Redesigning a nanobody against a glutaredoxin domain-containing protein

The target was a glutaredoxin domain-containing protein: MTKPIKVKMFTKTVCPTCKIAKHQLSFLPVDVDIEEINIETSDEIFTATVIDTDFGGHKSKDFNAQDYLTDVLESMSTPTFEFESGRIVRGFEMGEIAEELGL

The starting nanobody, numbered sequentially along its chain like the target, was: QVQLQESGGGLVQPGGSLTLSCAASGYIDFYIASGWFRQAPGKENEGVAAILDIVGFITYADSVKGRFTISRDNAKDTVYLRMNSLKPEDTAIYYCASSVVTIEDDEPYPYWGQGTQVTVSS

Predicted complex (target, then binder):
């Protein structure tokens, strides 16, 4: 319990694959703490660094969950997983998830 | 609706072997996952081995890799855990679980067994 690997799981309200993923991931012999973020209902604000088109540098910008998924994580898929390491897994790709989890 | 029952636990000496069985009764349309978990006295439940059906992936806790093998015979609706080279640290109550679909258009549902004791001691 004191050492779970944290992951954000971006979902939609109707997402059969998201439900299957949660059930499968719960059987893994690694403690995974899934924070589910429904892109249609979440009020969470995500901050990311983007290119400042006015000055040619970088700036912080706030995104809602849906825009964060599409514009920052560059994903058109749910589920999409963002790990604390920064790794992004687009879709339920167990091979990529297993690499991240050391499985 | 589905009931899982473990068997095959017992007392065994270090270095010994046991095979646990987990038989399901009731109707299973298809499997989402099956797994073995264990709980030692004073410790939290931990995953030991899993079959992830939809993605076709089998995985093990680091502490048991190379010593334990999970399998499932879908014709008999029975999940197995073959345990070799047992150590005192493997002493625990072992629980099987399967997440399955049992009726059309329903969500997957996780079922758990009652547990079977494995004791590794001289």
């Amino acid at each position: 319990m004191t050492k779970p690997i944290k992951v954000k799981m971006f979902t939609k309200t109707v997402c059969p694959t998201c439900k299957i993923a949660k059930h499968q991931l719960s059987f893994l012999p690694v403690d995974v703490d899934i924070e589910e973020i429904n892109i249609e209902t979440s009020d969470e604000i995500f901050t990311a660094t983007v290119i400042d088109t006015d000055f040619g540098g970088h700036k912080s910008k706030d995104f809602n969950a849906q825009d964060y998924l599409t514009d920052v994580l560059e994903s058109m898929s749910t589920p999409t997983f963002e790990f604390e390491s920064g790794r992004i897994v687009r879709g339920f790709e167990m091979g990529e998830i297993a690499e991240e989890l050391g499985l | 609706q589905v009931q899982l029952q473990e068997s095959g636990g017992g007392l065994v000496q270090p270095g010994g072997s046991l095979t646990l069985s987990c038989a399901a009764s009731g109707y299973i349309d298809f499997y989402i996952a099956s797994g073995w978990f264990r709980q030692a006295p004073g410790k939290e439940n931990e995953g030991v081995a899993a079959i992830l059906d939809i993605v076709g992936f089998i995985t093990y806790a680091d502490s048991v890799k190379g010593r334990f093998t999970i399998s499932r015979d879908n014709a008999k609706d029975t999940v197995y855990l073959r345990m070799n080279s047992l150590k005192p640290e493997d002493t625990a109550i072992y629980y099987c679980a399967s997440s399955v679909v049992t009726i059309e258009d329903d969500e997957p549902y996780p079922y758990w067994g009652q547990g079977t004791q494995v004791t590794v001691s001289s």

Every structure and outcome here was computed, and none was measured.

Trial 1. We began with D106P in the binder's CDR3, where the aspartate had no stable contact with the target. For this variant, predicted binding improved, and it became the template, our name for the best design so far. The proline made no stable contact either. Elsewhere, binder I54 lost touch with target Q24, and binder E44 came near the like charge of target D31. These contacts do not explain the gain, though proline may have stiffened the loop in a useful shape.

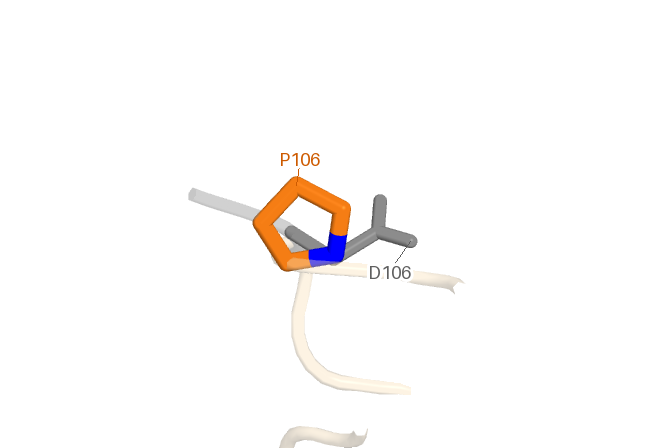
D106P is shown with the old side chain gray and the new one orange; target residues, blue in these close-ups, are too distant to appear. In every panel, a dashed line is a polar contact in that particular model; some don't hold up in repeat predictions, and the text doesn't count them.

Trial 2. Next came I32V in CDR1, where the isoleucine lay against target Q24 and hydrogen-bonded to it through the backbone. When this substitution was made, predicted binding went down sharply, and the template stayed. The variant could not be placed reliably on the target. Valine is only one carbon smaller, so perhaps this template depended on that little bit of packing.

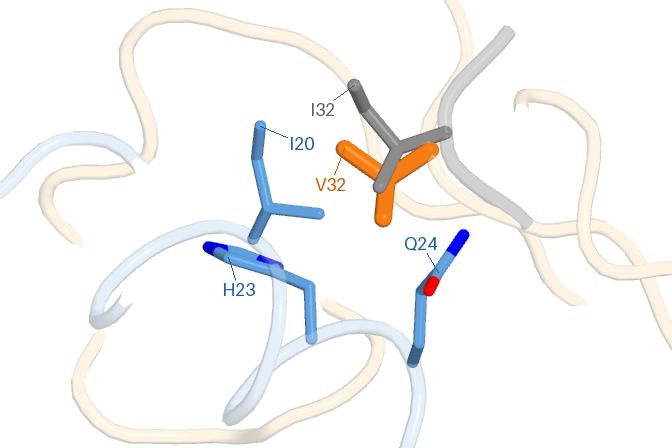
I32V, laid onto the earlier design's pose, is shown with target I20, H23 and Q24.

Trial 3. Y109K replaced a CDR3 tyrosine that only grazed target H23. Computationally, the binder carrying it bound more favorably than the template, and took its place. The lysine also just brushed H23, but over in CDR2, binder D53 gained a backbone hydrogen bond to target Q24. The benefit may therefore have been indirect, through a small shift in how the loops sat.

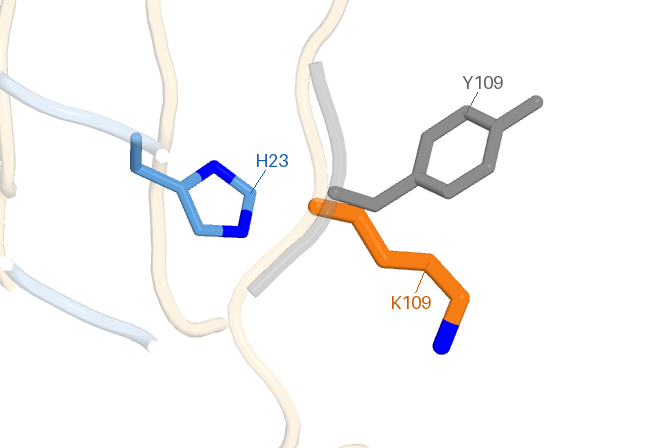
Y109K is shown with target H23.

Trial 4. Here we had L52E, D53Y and S99K together. In CDR2, L52 rested on target Q24, L28 and M94, and D53 had its backbone bond to Q24; in CDR3, S99 hydrogen-bonded to target H23 and lay against H23 and F27. Introduced into this binder, the three were a major setback for predicted binding, and were dropped. No trustworthy complex emerged. Burying charges beside greasy side chains was plausibly costly, but we could not single out one substitution.

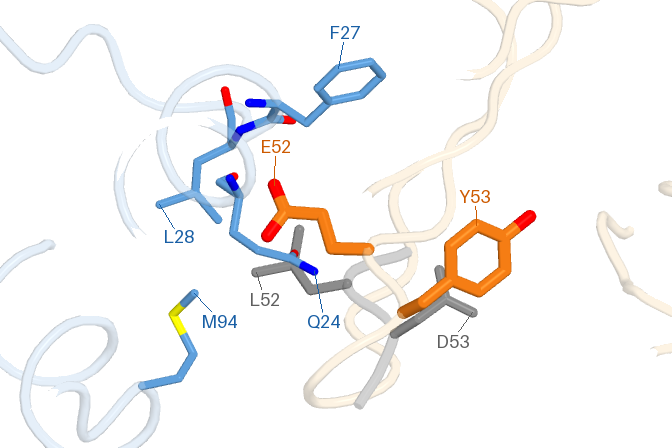
L52E and D53Y are shown with target Q24, F27, L28 and M94.

Trial 5. I103V shortened a CDR3 residue that had no lasting contact with the target. Following this substitution, the binder was expected to bind about as tightly as the template, which we kept. The valine also stayed clear of the target, so there was probably little to gain or lose.

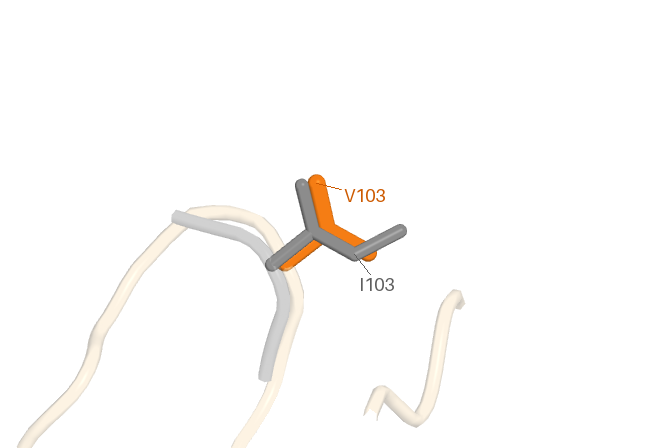
I103V is shown with no target residue near enough to draw.

Trial 6. D53T changed the CDR2 aspartate that had the backbone hydrogen bond to target Q24. Under this substitution, modelled binding was essentially unaffected, and the template stood. The threonine only skimmed Q24, and the bond was gone. That suggested the bond was dispensable, and made it a weaker explanation for trial 3.

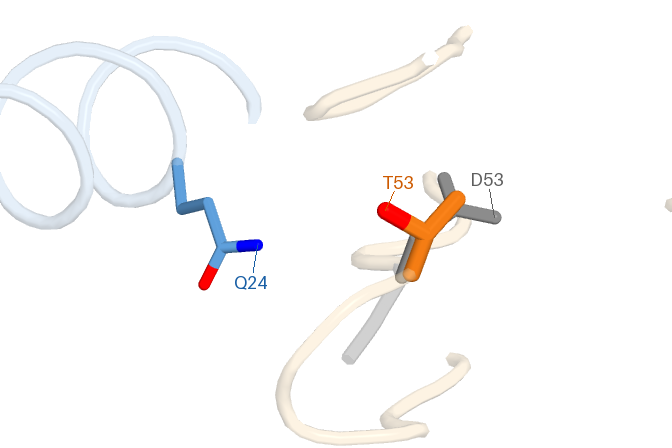
D53T is shown with target Q24.

Trial 7. This trial combined D29R, F57L and P110K, one in each CDR. Binder D29 had no consistent target contact, F57 leaned on target M94 and A98, and P110 on target H23. For this variant, predicted binding improved, and all three substitutions entered the template. R29 stayed off the target and L57 kept only faint contact with M94 and A98. K110, however, hydrogen-bonded to both the side chain and backbone of target S26 and lay against F27. Binder T59 also reached target L103, while binder A33 lost contact with target Q24. Lysine, with a greasy stem and a polar tip, seemed well suited to F27 and S26, but none of the three was tested alone.

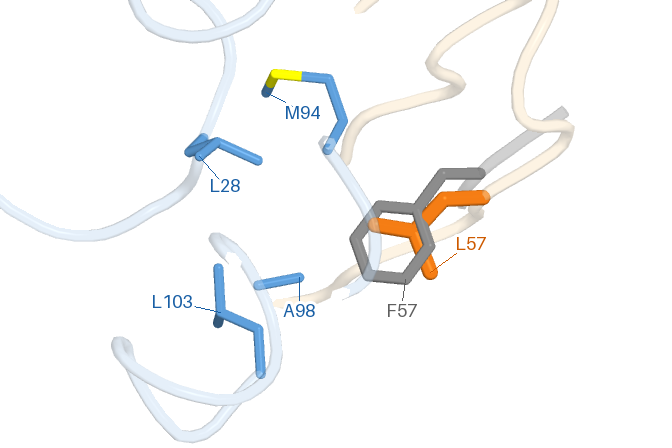
F57L is shown with target L28, M94, A98 and L103.

Trial 8. Then came L52F, T59S and E107D. Binder L52 sat on target Q24, L28 and M94, T59 on P29 and L103, and E107 lay along K19 and formed a salt bridge with it. When these were made, predicted binding went down, so we kept the template. F52 added target F27 to the leucine's contacts, and binder A33 regained Q24. But S59 lost L103, and D107 held the salt bridge without the packing. The two shorter side chains may have given up useful contact, or the ring may have fitted poorly.

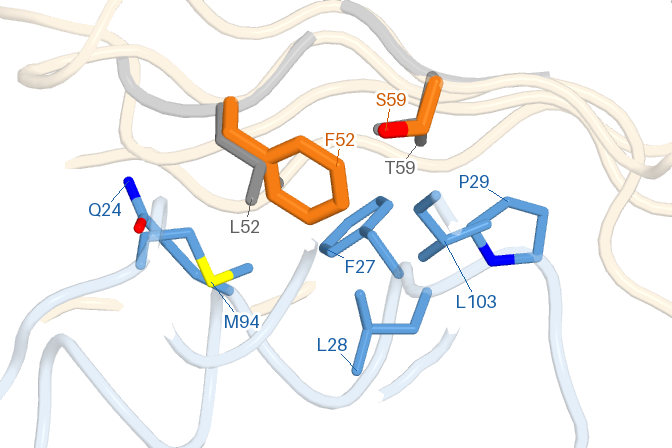
L52F and T59S are shown with target Q24, F27, L28, P29, M94 and L103.

Trial 9. I32V came up again, on a template where the isoleucine touched target I20 as well as Q24 and still made its backbone bond to Q24. Computationally, this variant bound comparably to the template, and was not adopted. The valine kept I20 and the hydrogen bond, losing only the packing on Q24. So the cost in trial 2 was not a fixed property of valine here; the substitutions adopted since may have made the interface more forgiving.

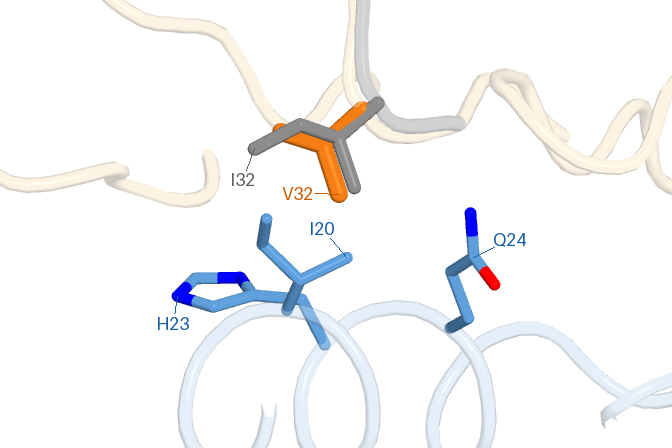
I32V is shown with target I20, H23 and Q24.

Trial 10. S99Y, E107Q and P108L all fell in CDR3. Binder S99 and P108 each touched and hydrogen-bonded to target H23, the proline through its backbone; S99 also touched F27, and E107 paired with K19. Introduced together, these were a large setback for modelled binding, and were discarded. Y99 still lay on H23 and F27 and L108 met target I20, but Q107 left the target, and the salt bridge and both H23 bonds vanished. Binder I32 also lost I20, and K110 its bond to the S26 backbone. Extra bulk apparently could not replace that polar network.

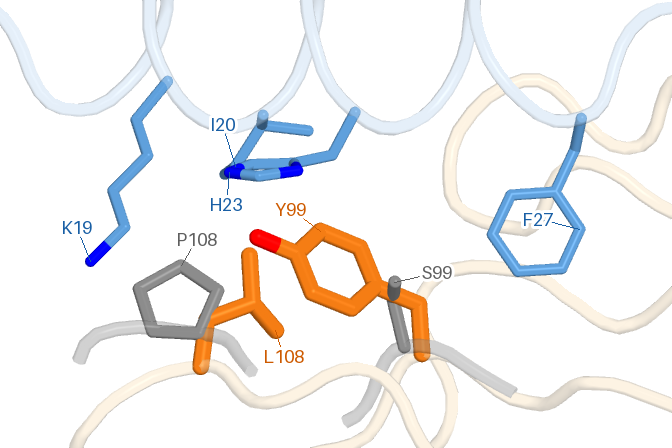
S99Y and P108L are shown with target K19, I20, H23 and F27.

Trial 11. G35F put an aromatic ring at the end of CDR1, where the glycine made only marginal contact with target F27. Following it, the binder was predicted to bind far less tightly, and the template remained. No dependable binding arrangement was found. Most likely, the glycine's lack of a side chain left room that F27 needed.

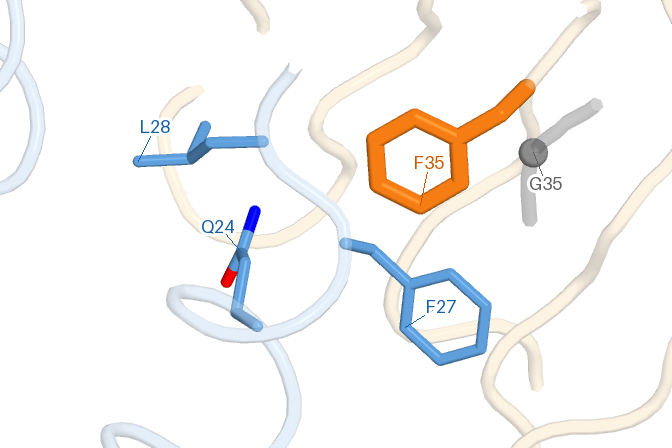
G35F is shown with target Q24, F27 and L28.

Trial 12. We then had A33V, G35Y and I54L. Binder A33 lay against target F27, G35 grazed it, and I54 in CDR2 rested on target I20 and F92. Under these substitutions, predicted binding was much worse, and none was kept. The variant's position on the target was uncertain. Crowding around F27 would fit the previous trial, although I54L could also have contributed.

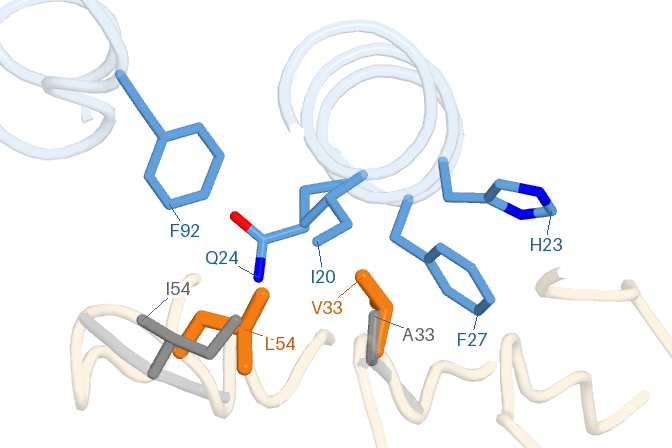
I54L and A33V, laid onto the earlier design's pose, are shown with target I20, H23, Q24, F27 and F92.

Trial 13. L52H replaced the CDR2 leucine that sat on target Q24, L28 and M94. For this variant, binding probably deteriorated, by the prediction, and the template stayed. The histidine kept those neighbours, added F27 and hydrogen-bonded to the Q24 backbone, while binder D53 lost its bond to Q24. A flat, polar ring presumably suited this largely hydrophobic patch less than leucine did, despite the added contacts.

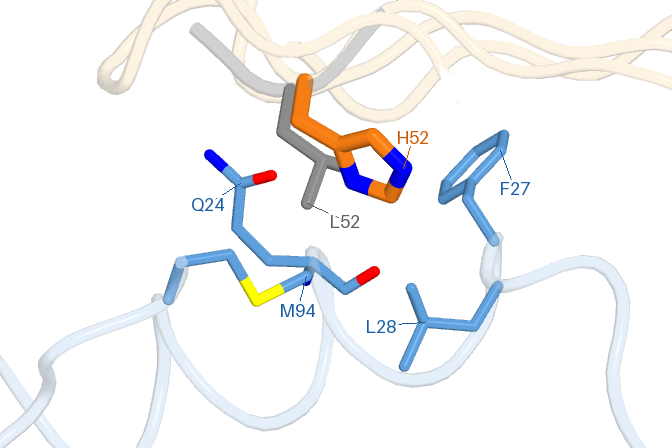
L52H is shown with target Q24, F27, L28 and M94.

Trial 14. A33L enlarged the CDR1 alanine that lay against target F27. When we made it, computed binding went down steeply, so the alanine stayed. The variant had no convincing placement on the target. As at position 35, the likely trouble was a larger side chain taking space from F27.

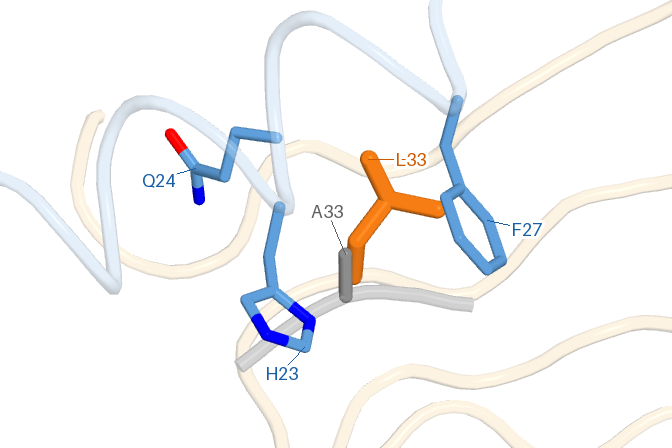
A33L is shown with target H23, Q24 and F27.

Trial 15. L52G removed the side chain that rested on target Q24, L28 and M94. Computationally, this binder bound less favorably than the template, and was set aside. The glycine hardly reached Q24, and binder D53 lost its bond there. Binder A33 and L57 picked up contacts with target Q24 and M94 respectively, apparently without making up for the gap. With trial 13, this suggested that both the size and the greasy character of leucine mattered.

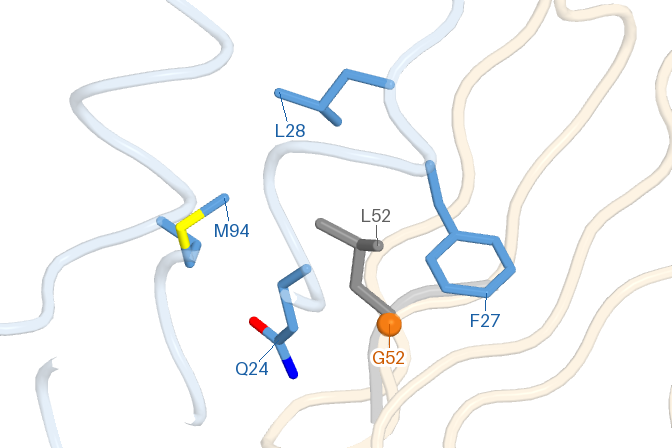
L52G is shown with target Q24, F27, L28 and M94.

Trial 16. This trial joined D53S, S98L and S99M. Binder D53 had its backbone bond to target Q24, S98 brushed F27, and S99 touched H23 and F27 and hydrogen-bonded to H23. Introduced into the template, they were a severe setback for predicted binding, and were not retained. S53 only brushed Q24 and L98 only brushed F27, while M99 kept the packing without the hydrogen bond. Binder P108 lost its H23 bond, K110 its S26 backbone bond, and I32 its contact with I20. Binder T59 gained target L28, and framework K65 bonded to the backbone of target G102. The losses echoed trial 10, hinting that bulk at position 99 displaced the loop, though neither trial isolated it.

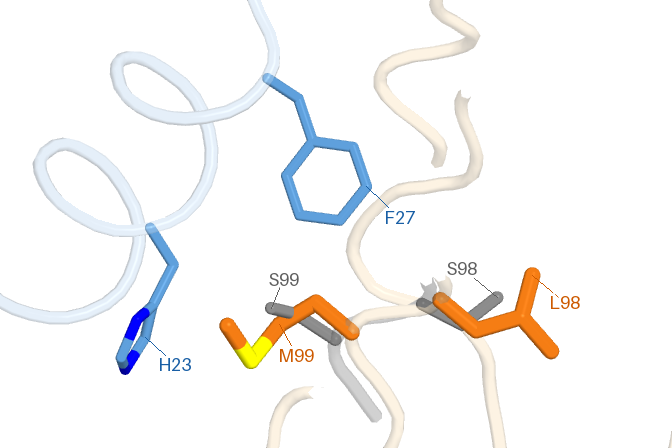
S99M and S98L are shown with target H23 and F27.

Trial 17. K109N changed the CDR3 lysine that just brushed target H23. Following this substitution, the binder was predicted to bind about as tightly as the template, which we retained. The asparagine was equally peripheral. The gain in trial 3 therefore may have owed more to losing the tyrosine than to adding a positive charge.

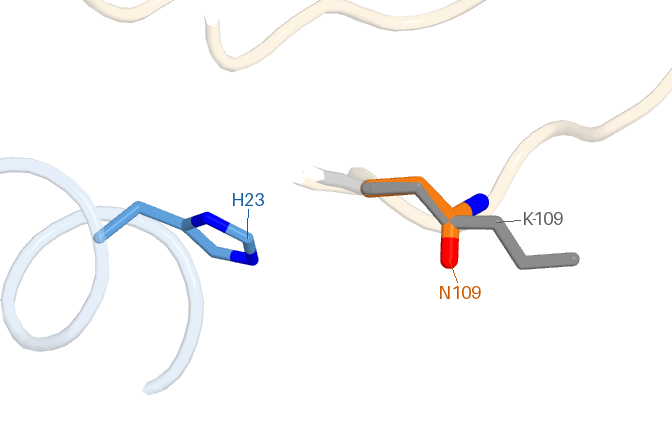
K109N is shown with target H23.

Trial 18. S99T added a methyl group to the CDR3 serine that hydrogen-bonded to target H23 and lay against H23 and F27. Under this substitution, expected binding was about the same, and the template was unchanged. The threonine kept all those contacts, though binder P108 lost its packing on H23 and K110 its bond to the S26 backbone. A small side chain with a hydroxyl seemed to be enough here.

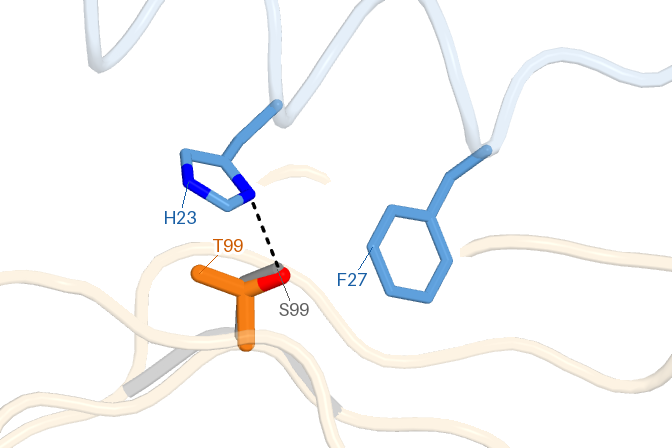
S99T is shown with target H23 and F27.

The best design overall was the template from trial 7, carrying D29R, F57L, D106P, Y109K and P110K. It was predicted to bind far better than the starting nanobody, with a confidently modelled interface.

Its sequence was: QVQLQESGGGLVQPGGSLTLSCAASGYIRFYIASGWFRQAPGKENEGVAAILDIVGLITYADSVKGRFTISRDNAKDTVYLRMNSLKPEDTAIYYCASSVVTIEDPEPKKYWGQGTQVTVSS

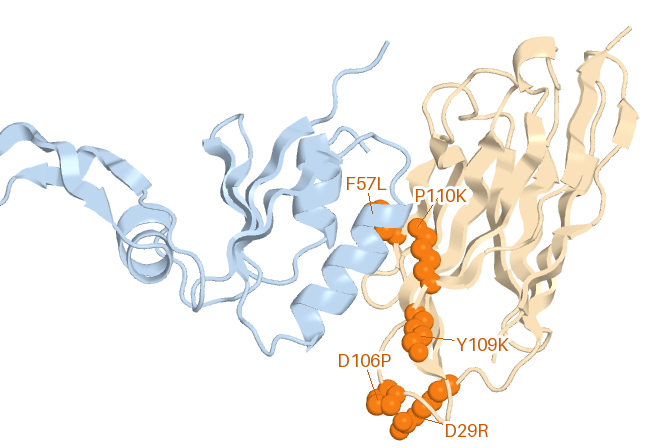
The whole final complex is shown with the target pale blue, the binder pale orange and the side chains that differ from the start as orange spheres.

So what did this target want from a binder? Above all, the predictions favored room for its helical F27, surrounded by binder A33, F37, A50 and A97, with alanine at 33 and glycine at 35 left small. They favored leucine at binder 52 against target Q24, L28 and M94, within a mostly hydrophobic surface where binder I32, I54, V55 and T59 covered target I20, F92, M94, P29 and L103. On the polar side, the preferred designs had serine or threonine at 99 and the P108 backbone bonding to target H23, E107 paired with target K19, and K110 reaching target S26, although the evidence for 107, 108 and 110 came from combined substitutions.

The predictions argued against bulk at binder 33 and 35, against a polar ring or an empty space at 52 and, less directly, against large side chains at 99. Positions 53, 103 and 109 tolerated the modest single changes tried on them, and CDR3 residues with little or no target contact, at 106 and 109, could still improve predicted binding.